Interviewer: The target is the Tetracyclin repressor-like C-terminal domain-containing protein, from bacteria.

Target sequence: MGTTFLAVGEPPRGFWLRDGILELWLRFLALHVEDPVEDESLATQIHNQWLLASRGFFNGCVPDGISEAVSSTEGERIVRDAIHSLLKVLRESPAQLSKDVLNAMGFCGGAFTADIQTWRLVEVSEAVIDLLDGKIGSTASDTSFMPGCGPAR

Starting minibinder: MFKAIMGKSKPEALLLIRYRAWQQRRKLGVKKKVDLDALYEFLQARKDDPNQTFDSAVAAYVRTLQ

Backbone model:
Amino acid sequence: MGTTFLAVGEPPRGFWLRDGILELWLRFLALHVEDPVEDESLATQIHNQWLLASRGFFNGCVPDGISEAVSSTEGERIVRDAIHSLLKVLRESPAQLSKDVLNAMGFCGGAFTADIQTWRLVEVSEAVIDLLDGKIGSTASDTSFMPGCGPAR
Amino acid sequence: MFKAIMGKSKPEALLLIRYRAWQQRRKLGVKKKVDLDALYEFLQARKDDPNQTFDSAVAAYVRTLQ
Repeated sequence: MGTTFLAVGEPPRGFWLRDGILELWLRFLALHVEDPVEDESLATQIHNQWLLASRGFFNGCVPDGISEAVSSTEGERIVRDAIHSLLKVLRESPAQLSKDVLNAMGFCGGAFTADIQTWRLVEVSEAVIDLLDGKIGSTASDTSFMPGCGPAR
Repeated sequence: MFKAIMGKSKPEALLLIRYRAWQQRRKLGVKKKVDLDALYEFLQARKDDPNQTFDSAVAAYVRTLQ
């Protein structure tokens, strides 16, 4: 499976993510965008970008759109609010998310064959917040930090 | 299926409930926000109704917001 460099800023700072966990994370984030009722609003644009990116068409180049979204104050607020809203649910969730729930959401890459450990999504969420806070200085050449990519024994 | 989903913990069920509510709002053109806690209780009350599916119950709730 591929990996994508999620980055913000110039020069770009960020980290690598496995495409599968990034796609799942983006699907959940899209559902946590506050009230995108206007067809042309920034919130609707971000929501639609995350839904597109989560479909599994992009091997190694998942188009998360976060760097562009956070280039404005409103876009950064939308991204941060979605992540915090998702984190609240994840932190209240069981240790594993059931493949039955995930498969009911209909991912393009086929059915999940195993439950997904919730900590993987929490770790991605927290890493992106740290990146937005300027706490992460790694670049595309640094492959040692991959949030949500931990061997489960 | 409906009972199986509603038998999960509330936070886990809400992940799917949020997704289906979003799908129905877009399909029906409903602009009002969905109170996910209220929808959860609506679904819990109907999980044993043999004439309802998970999706038909979500759609029914979203129609009340039109």

Designer: All structures and effects on binding discussed here are computed predictions, not measurements.

Interviewer: What does R18A do to the binder?

Designer: It is predicted to diminish binding. Binder Arg18 lies against target Leu31 and His32 and hydrogen-bonds to the histidine. Alanine leaves no reliable pose, suggesting that the starting design depends on that reach.

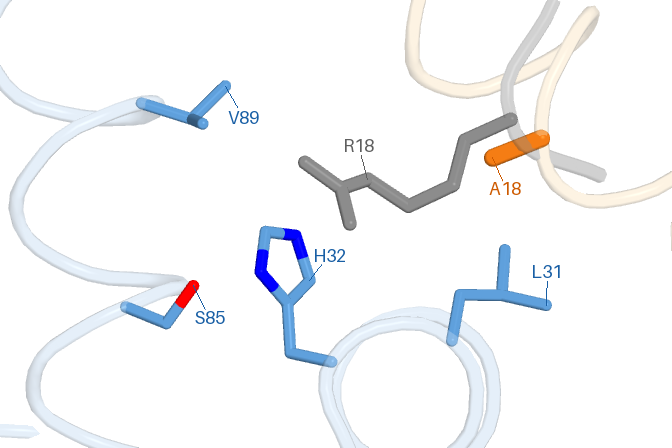
R18A beside target Leu31 and His32, with the old side chain gray, the new one orange and target residues blue. Throughout, dashed lines are the polar contacts of just the one model drawn; the text counts only contacts that most of the models share.

Interviewer: And E12S+R18Y+R26P?

Designer: That variant is a poorer predicted binder, with an uncertain pose. Besides replacing Arg18, it removes binder Glu12, which touches target Pro94, Leu97 and Val101 and bonds to the Ser98 backbone. Proline may also disrupt the binder's second helix, but these effects can't be separated.

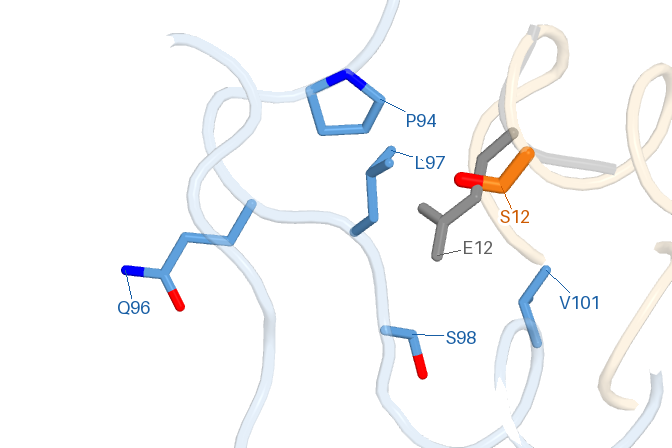
E12S, overlaid on the earlier pose, near target Pro94, Leu97, Ser98 and Val101.

Interviewer: How about K8P+K31Q, in the binder's loops?

Designer: A predicted loss, with no dependable placement. Binder Lys8 hydrogen-bonds to target Ser98, while binder Lys31 only grazes target Val37. Losing the bond or stiffening the loop could be responsible.

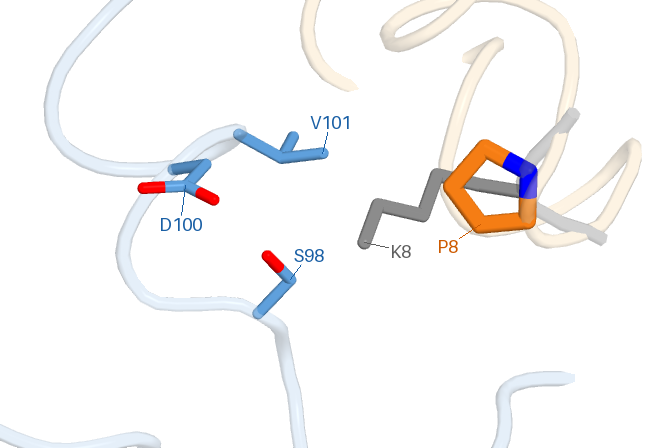
K8P near target Ser98, Asp100 and Val101.

Interviewer: What happens with M6L?

Designer: Predicted binding is about the same. Neither side chain at this first-helix position keeps contact with the target, and the starting design stays.

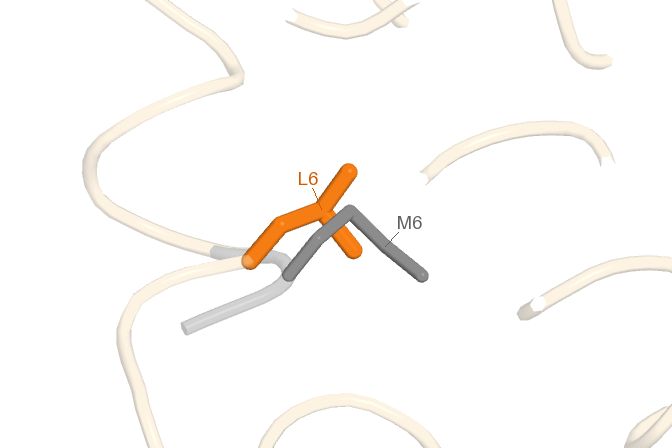
M6L, with no target residue close enough to draw.

Interviewer: And E12I+Y19D, in the second helix?

Designer: The modelled interface improves, making this the best design so far. Binder Ile12 still touches target Pro94, Leu97 and Val101 but lacks the Ser98 bond. Binder Tyr19 rested on target Leu31 and Met105 and bonded to the latter's backbone. Its replacement, Asp19, stays against Met105 and forms a salt bridge with target Arg27. That charge pairing plausibly helps, though the changes come together.

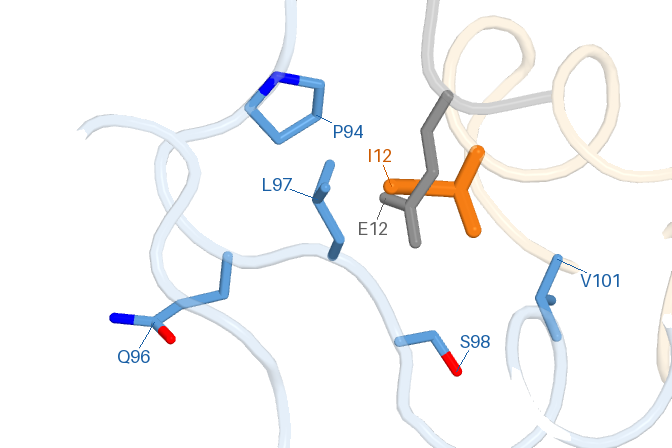
E12I near target Pro94, Leu97 and Val101.

Interviewer: From there, what does I12E+D19E do?

Designer: It leaves predicted binding about level, so Ile12 and Asp19 stay. Binder Glu12 regains the bond to target Ser98, and binder Glu19 keeps the bridge to target Arg27. This variant differs from the start only at position 19, which suggests the acid there explains the earlier gain.

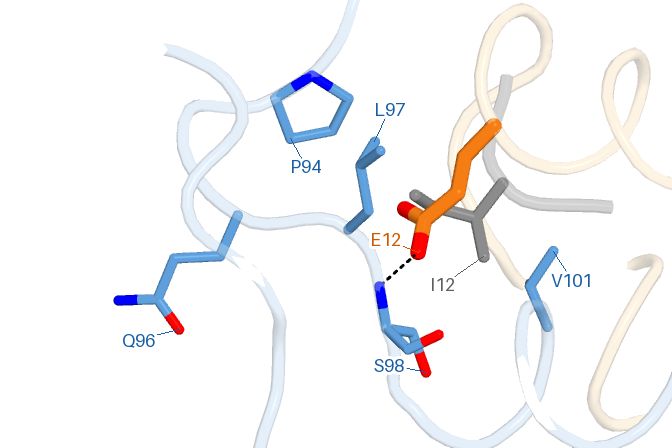
I12E near target Leu97, Ser98 and Val101.

Interviewer: What about S9L+R20V+R26Y?

Designer: It is far less likely to bind, by the model, and has no trustworthy pose. Binder Ser9 only brushes the target, but Arg20 bonds to the backbone of target Ala104, and Arg26 to target His47 and Asn48. Losing those arginine bonds may contribute.

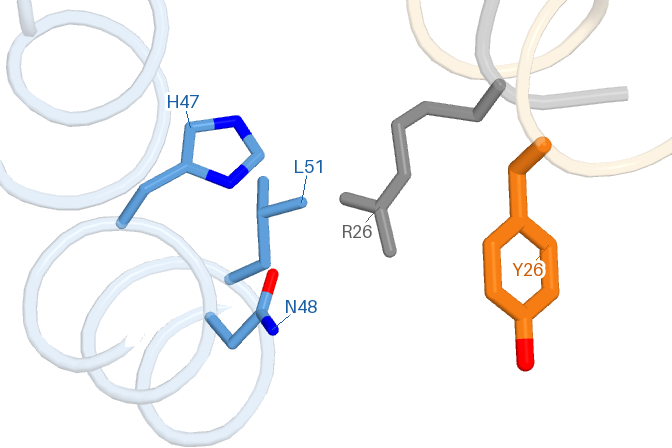
R26Y near target His47, Asn48 and Leu51.

Interviewer: And R20K alone?

Designer: A large predicted loss, with the placement unresolved. Lysine keeps the charge, so the backbone of target Ala104 probably favors arginine's longer reach and hydrogen-bonding geometry.

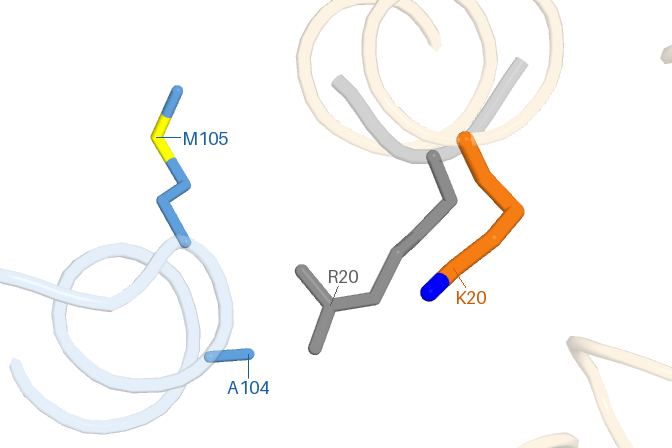
R20K beside target Ala104 and Met105.

Interviewer: What does L16Y do?

Designer: It is predicted to boost binding greatly, and is carried forward. In the second helix, binder Leu16 touched target Ala104 and Met105, whereas tyrosine reaches target Val101, Leu102, Met105 and Phe107. The ring probably fills this hydrophobic patch better. The pose also shifts: binder Met1 meets target Ala104 and Met105, binder Lys8 bonds to the backbone of target Gln96, and binder Ile12 leaves target Pro94 and Leu97.

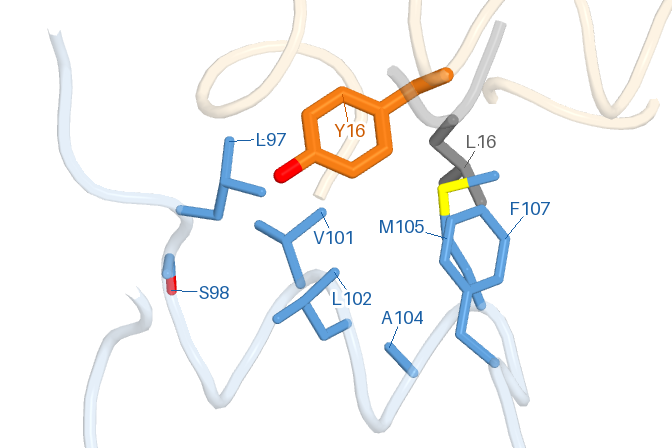
L16Y among target Val101, Leu102, Met105 and Phe107.

Interviewer: How does A4I+D19G fare?

Designer: The modelled interface deteriorates sharply, leaving no clear pose. Binder Ala4 hardly reaches target Val101, while binder Asp19 pairs with target Arg27 and touches Leu31 and Phe107. Glycine removes that side chain and may loosen the helix, though crowding by isoleucine is also possible.

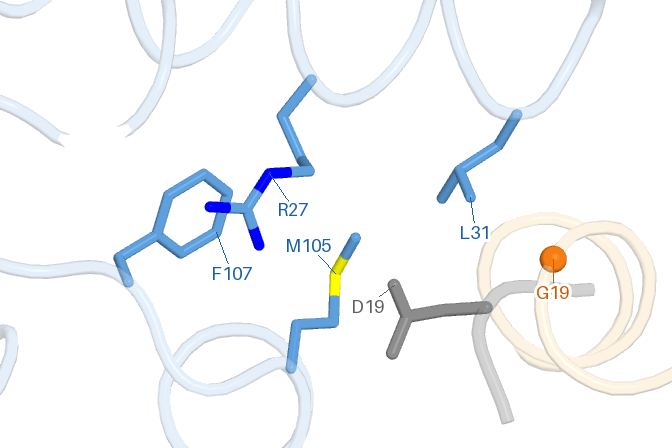
D19G near target Arg27, Leu31 and Phe107.

Interviewer: And I12A+Q23E?

Designer: A much poorer predicted binder. Binder Ile12 sits against target Ser93 and Ala95, while alanine touches Pro94 instead, and nearby binder residues lose their hold on target Ser93 and Gln96. Binder Gln23 skims target Arg27, and glutamate makes no lasting contact. Lost bulk at position 12 may loosen this end, but neither change is isolated.

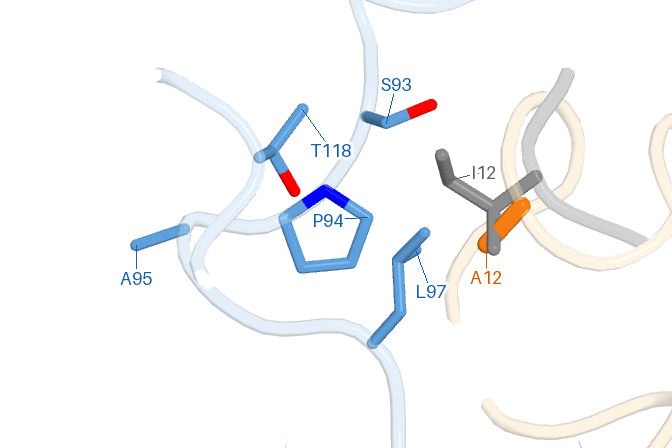
I12A near target Ser93, Pro94 and Ala95.

Interviewer: What about R18A+W22R+Q24L?

Designer: A predicted gain, and all three enter the best design so far. Binder Ala18 still touches target Leu31 but gives up the bond to its backbone and the His32 contact. Binder Trp22 lay against target Leu31, His47 and Leu51, whereas arginine meets Asp35 and Leu51, despite the like charge of target Arg27 nearby. Position 24 makes no stable contact either way. Binder Arg25 and Arg26 both gain salt bridges to target Asp35, which may outweigh the losses. R18A alone was unfavorable earlier, so context seems to matter.

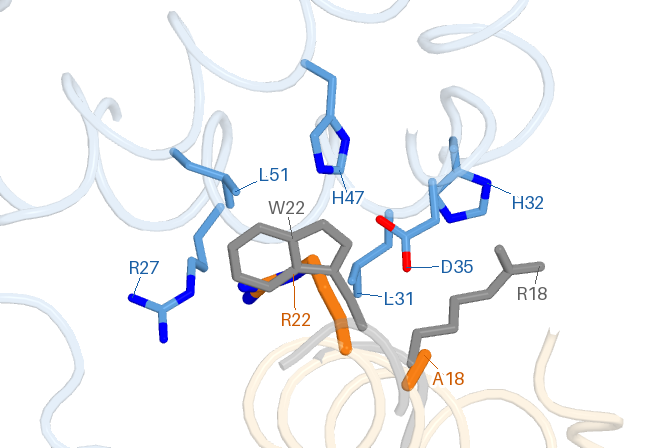
W22R and R18A near target Arg27, Leu31, His32, Asp35 and Leu51.

Interviewer: What comes of Y16F+R26S?

Designer: No appreciable predicted change, so neither is kept. Binder Phe16 retains tyrosine's partners and adds target Phe28, Leu97 and Phe107. Binder Ser26 loses arginine's links to target Asp35, His47 and Asn48. The effects may cancel, or both may be small.

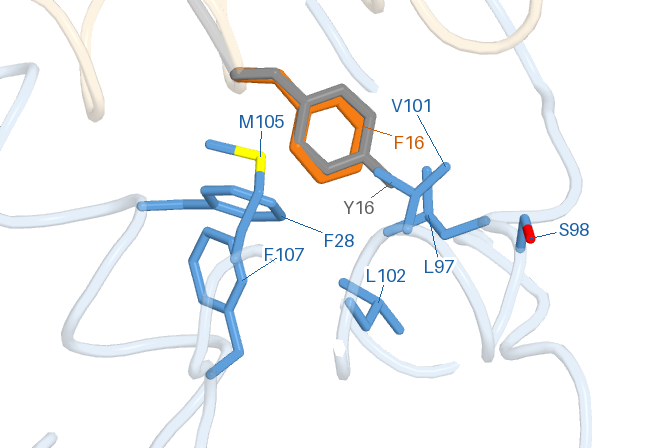
Y16F among target Phe28, Leu97, Leu102 and Phe107.

Interviewer: And R25Q?

Designer: That variant is less likely to bind, by the model. Glutamine loses the second helix's salt bridge from position 25 to target Asp35, and binder Arg26 loses its bridge too. Arg25 therefore seems to steady this charged cluster.

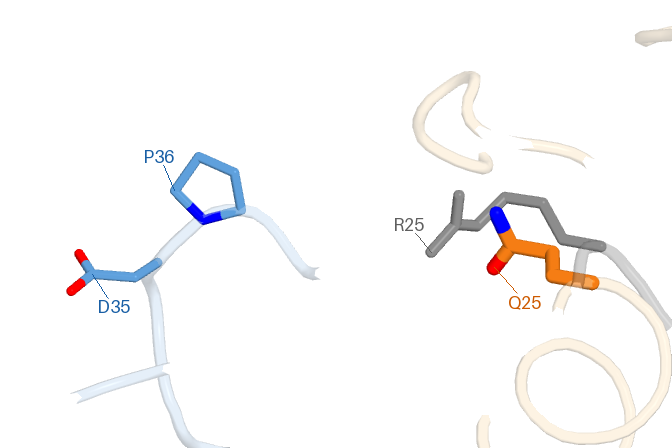
R25Q beside target Asp35 and Pro36.

Interviewer: How about A4E+Y16F?

Designer: The modelled interface holds about even, and the best design so far stands. Binder Glu4 bonds to target Ser98 and rests on Val101, and binder Phe16 again widens its hydrophobic contacts. The added contacts bring no clear benefit, but tyrosine's hydroxyl looks dispensable.

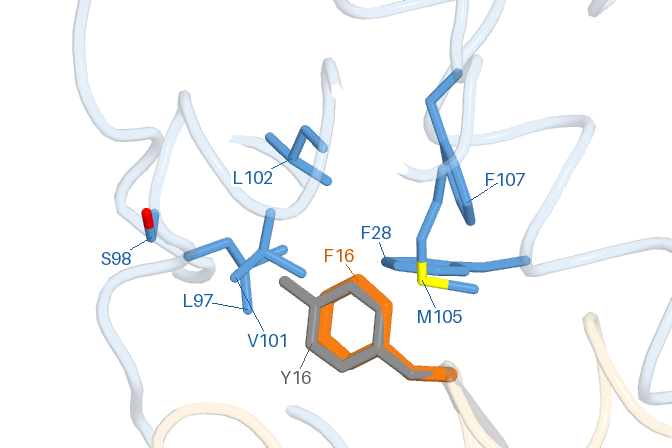
Y16F near target Phe28, Val101, Met105 and Phe107.

Interviewer: What does I5L+R25K do?

Designer: It is predicted to diminish binding severely, with no convincing pose. Binder Ile5, in the first helix, touches target Val101, and binder Arg25 pairs with target Asp35. Both replacements keep the general chemistry, so shape or reach probably matters at one site or both.

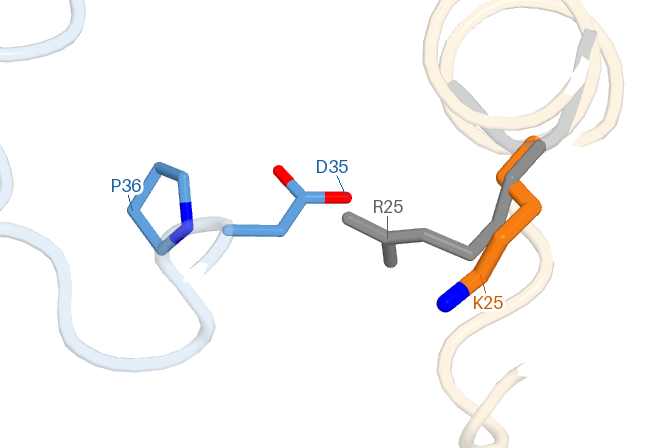
R25K, overlaid on the earlier pose, beside target Asp35 and Pro36.

Interviewer: And I5K+K8R+R26M?

Designer: A large predicted loss, and the binder can't be placed reliably. The variant puts a charge beside hydrophobic target Val101, alters the lysine that bonds to target Gln96, and removes binder Arg26's polar links. Since serine was tolerated at 26 alongside Y16F, the other changes are likelier causes.

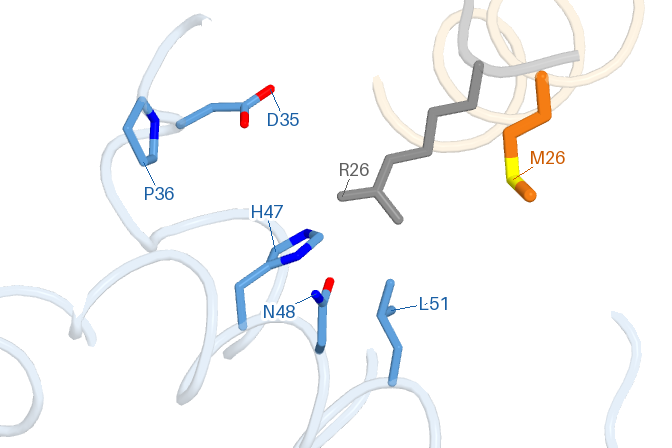
R26M near target Asp35, His47 and Asn48.

Interviewer: What about Y16A+R22W?

Designer: The modelled interface deteriorates greatly, and no settled pose emerges. Alanine removes the binder's ring from target Val101, Leu102 and Met105, while tryptophan replaces the arginine beside target Asp35 and Leu51. Earlier designs accommodated Trp22, so the missing ring is the stronger suspect, though unproven.

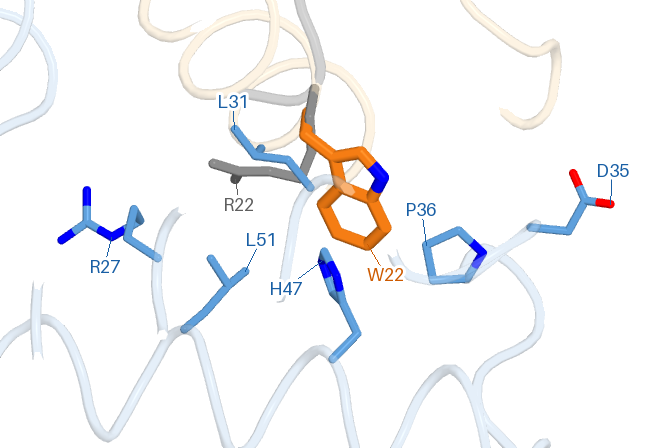
R22W near target Arg27, Asp35, His47 and Leu51.

Interviewer: Which design is best overall?

Designer: The one carrying E12I+L16Y+R18A+Y19D+W22R+Q24L. It is a far better predicted binder than the start, with a confidently modelled interface.

Its sequence: MFKAIMGKSKPIALLYIADRARQLRRKLGVKKKVDLDALYEFLQARKDDPNQTFDSAVAAYVRTLQ

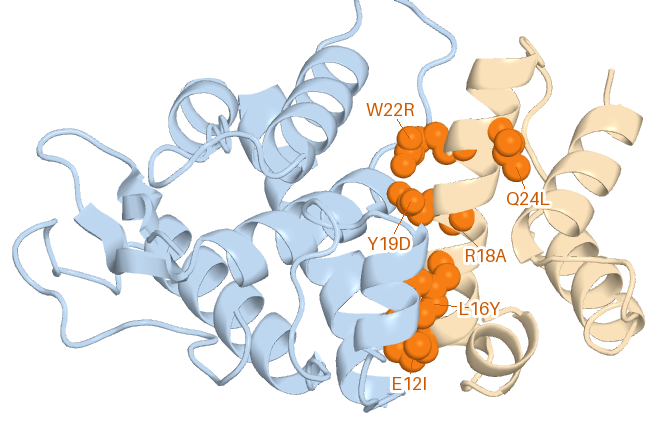
The final complex, with the target pale blue, the binder pale orange and side chains that differ from the start as orange spheres.

Interviewer: What does this target want from a binder?

Designer: The predictions favor a second helix that combines hydrophobic packing with well-placed charges. They prefer an aromatic ring at binder position 16 against target Val101, Leu102 and Met105, and an acid at 19 facing target Arg27. They also favor arginine at 20, beside target Met105, and at 25, paired with target Asp35. Binder Arg22 is supported only as part of a combination, and Arg26 appears more replaceable.

Around that core, binder Leu15 covers target Phe28 and Leu31, binder Ile5 meets target Val101, binder Lys8 and Ile12 hold the target loop from Ser93 to Gln96, and binder Lys33 pairs with target Glu34.

The predictions argue against lysine at 20 and glutamine at 25. Less directly, from combined changes, they disfavor tiny side chains at 12, 16 or 19, prolines at the interface and replacing Ile5. Keeping a residue's charge or hydrophobicity does not ensure that predicted binding survives.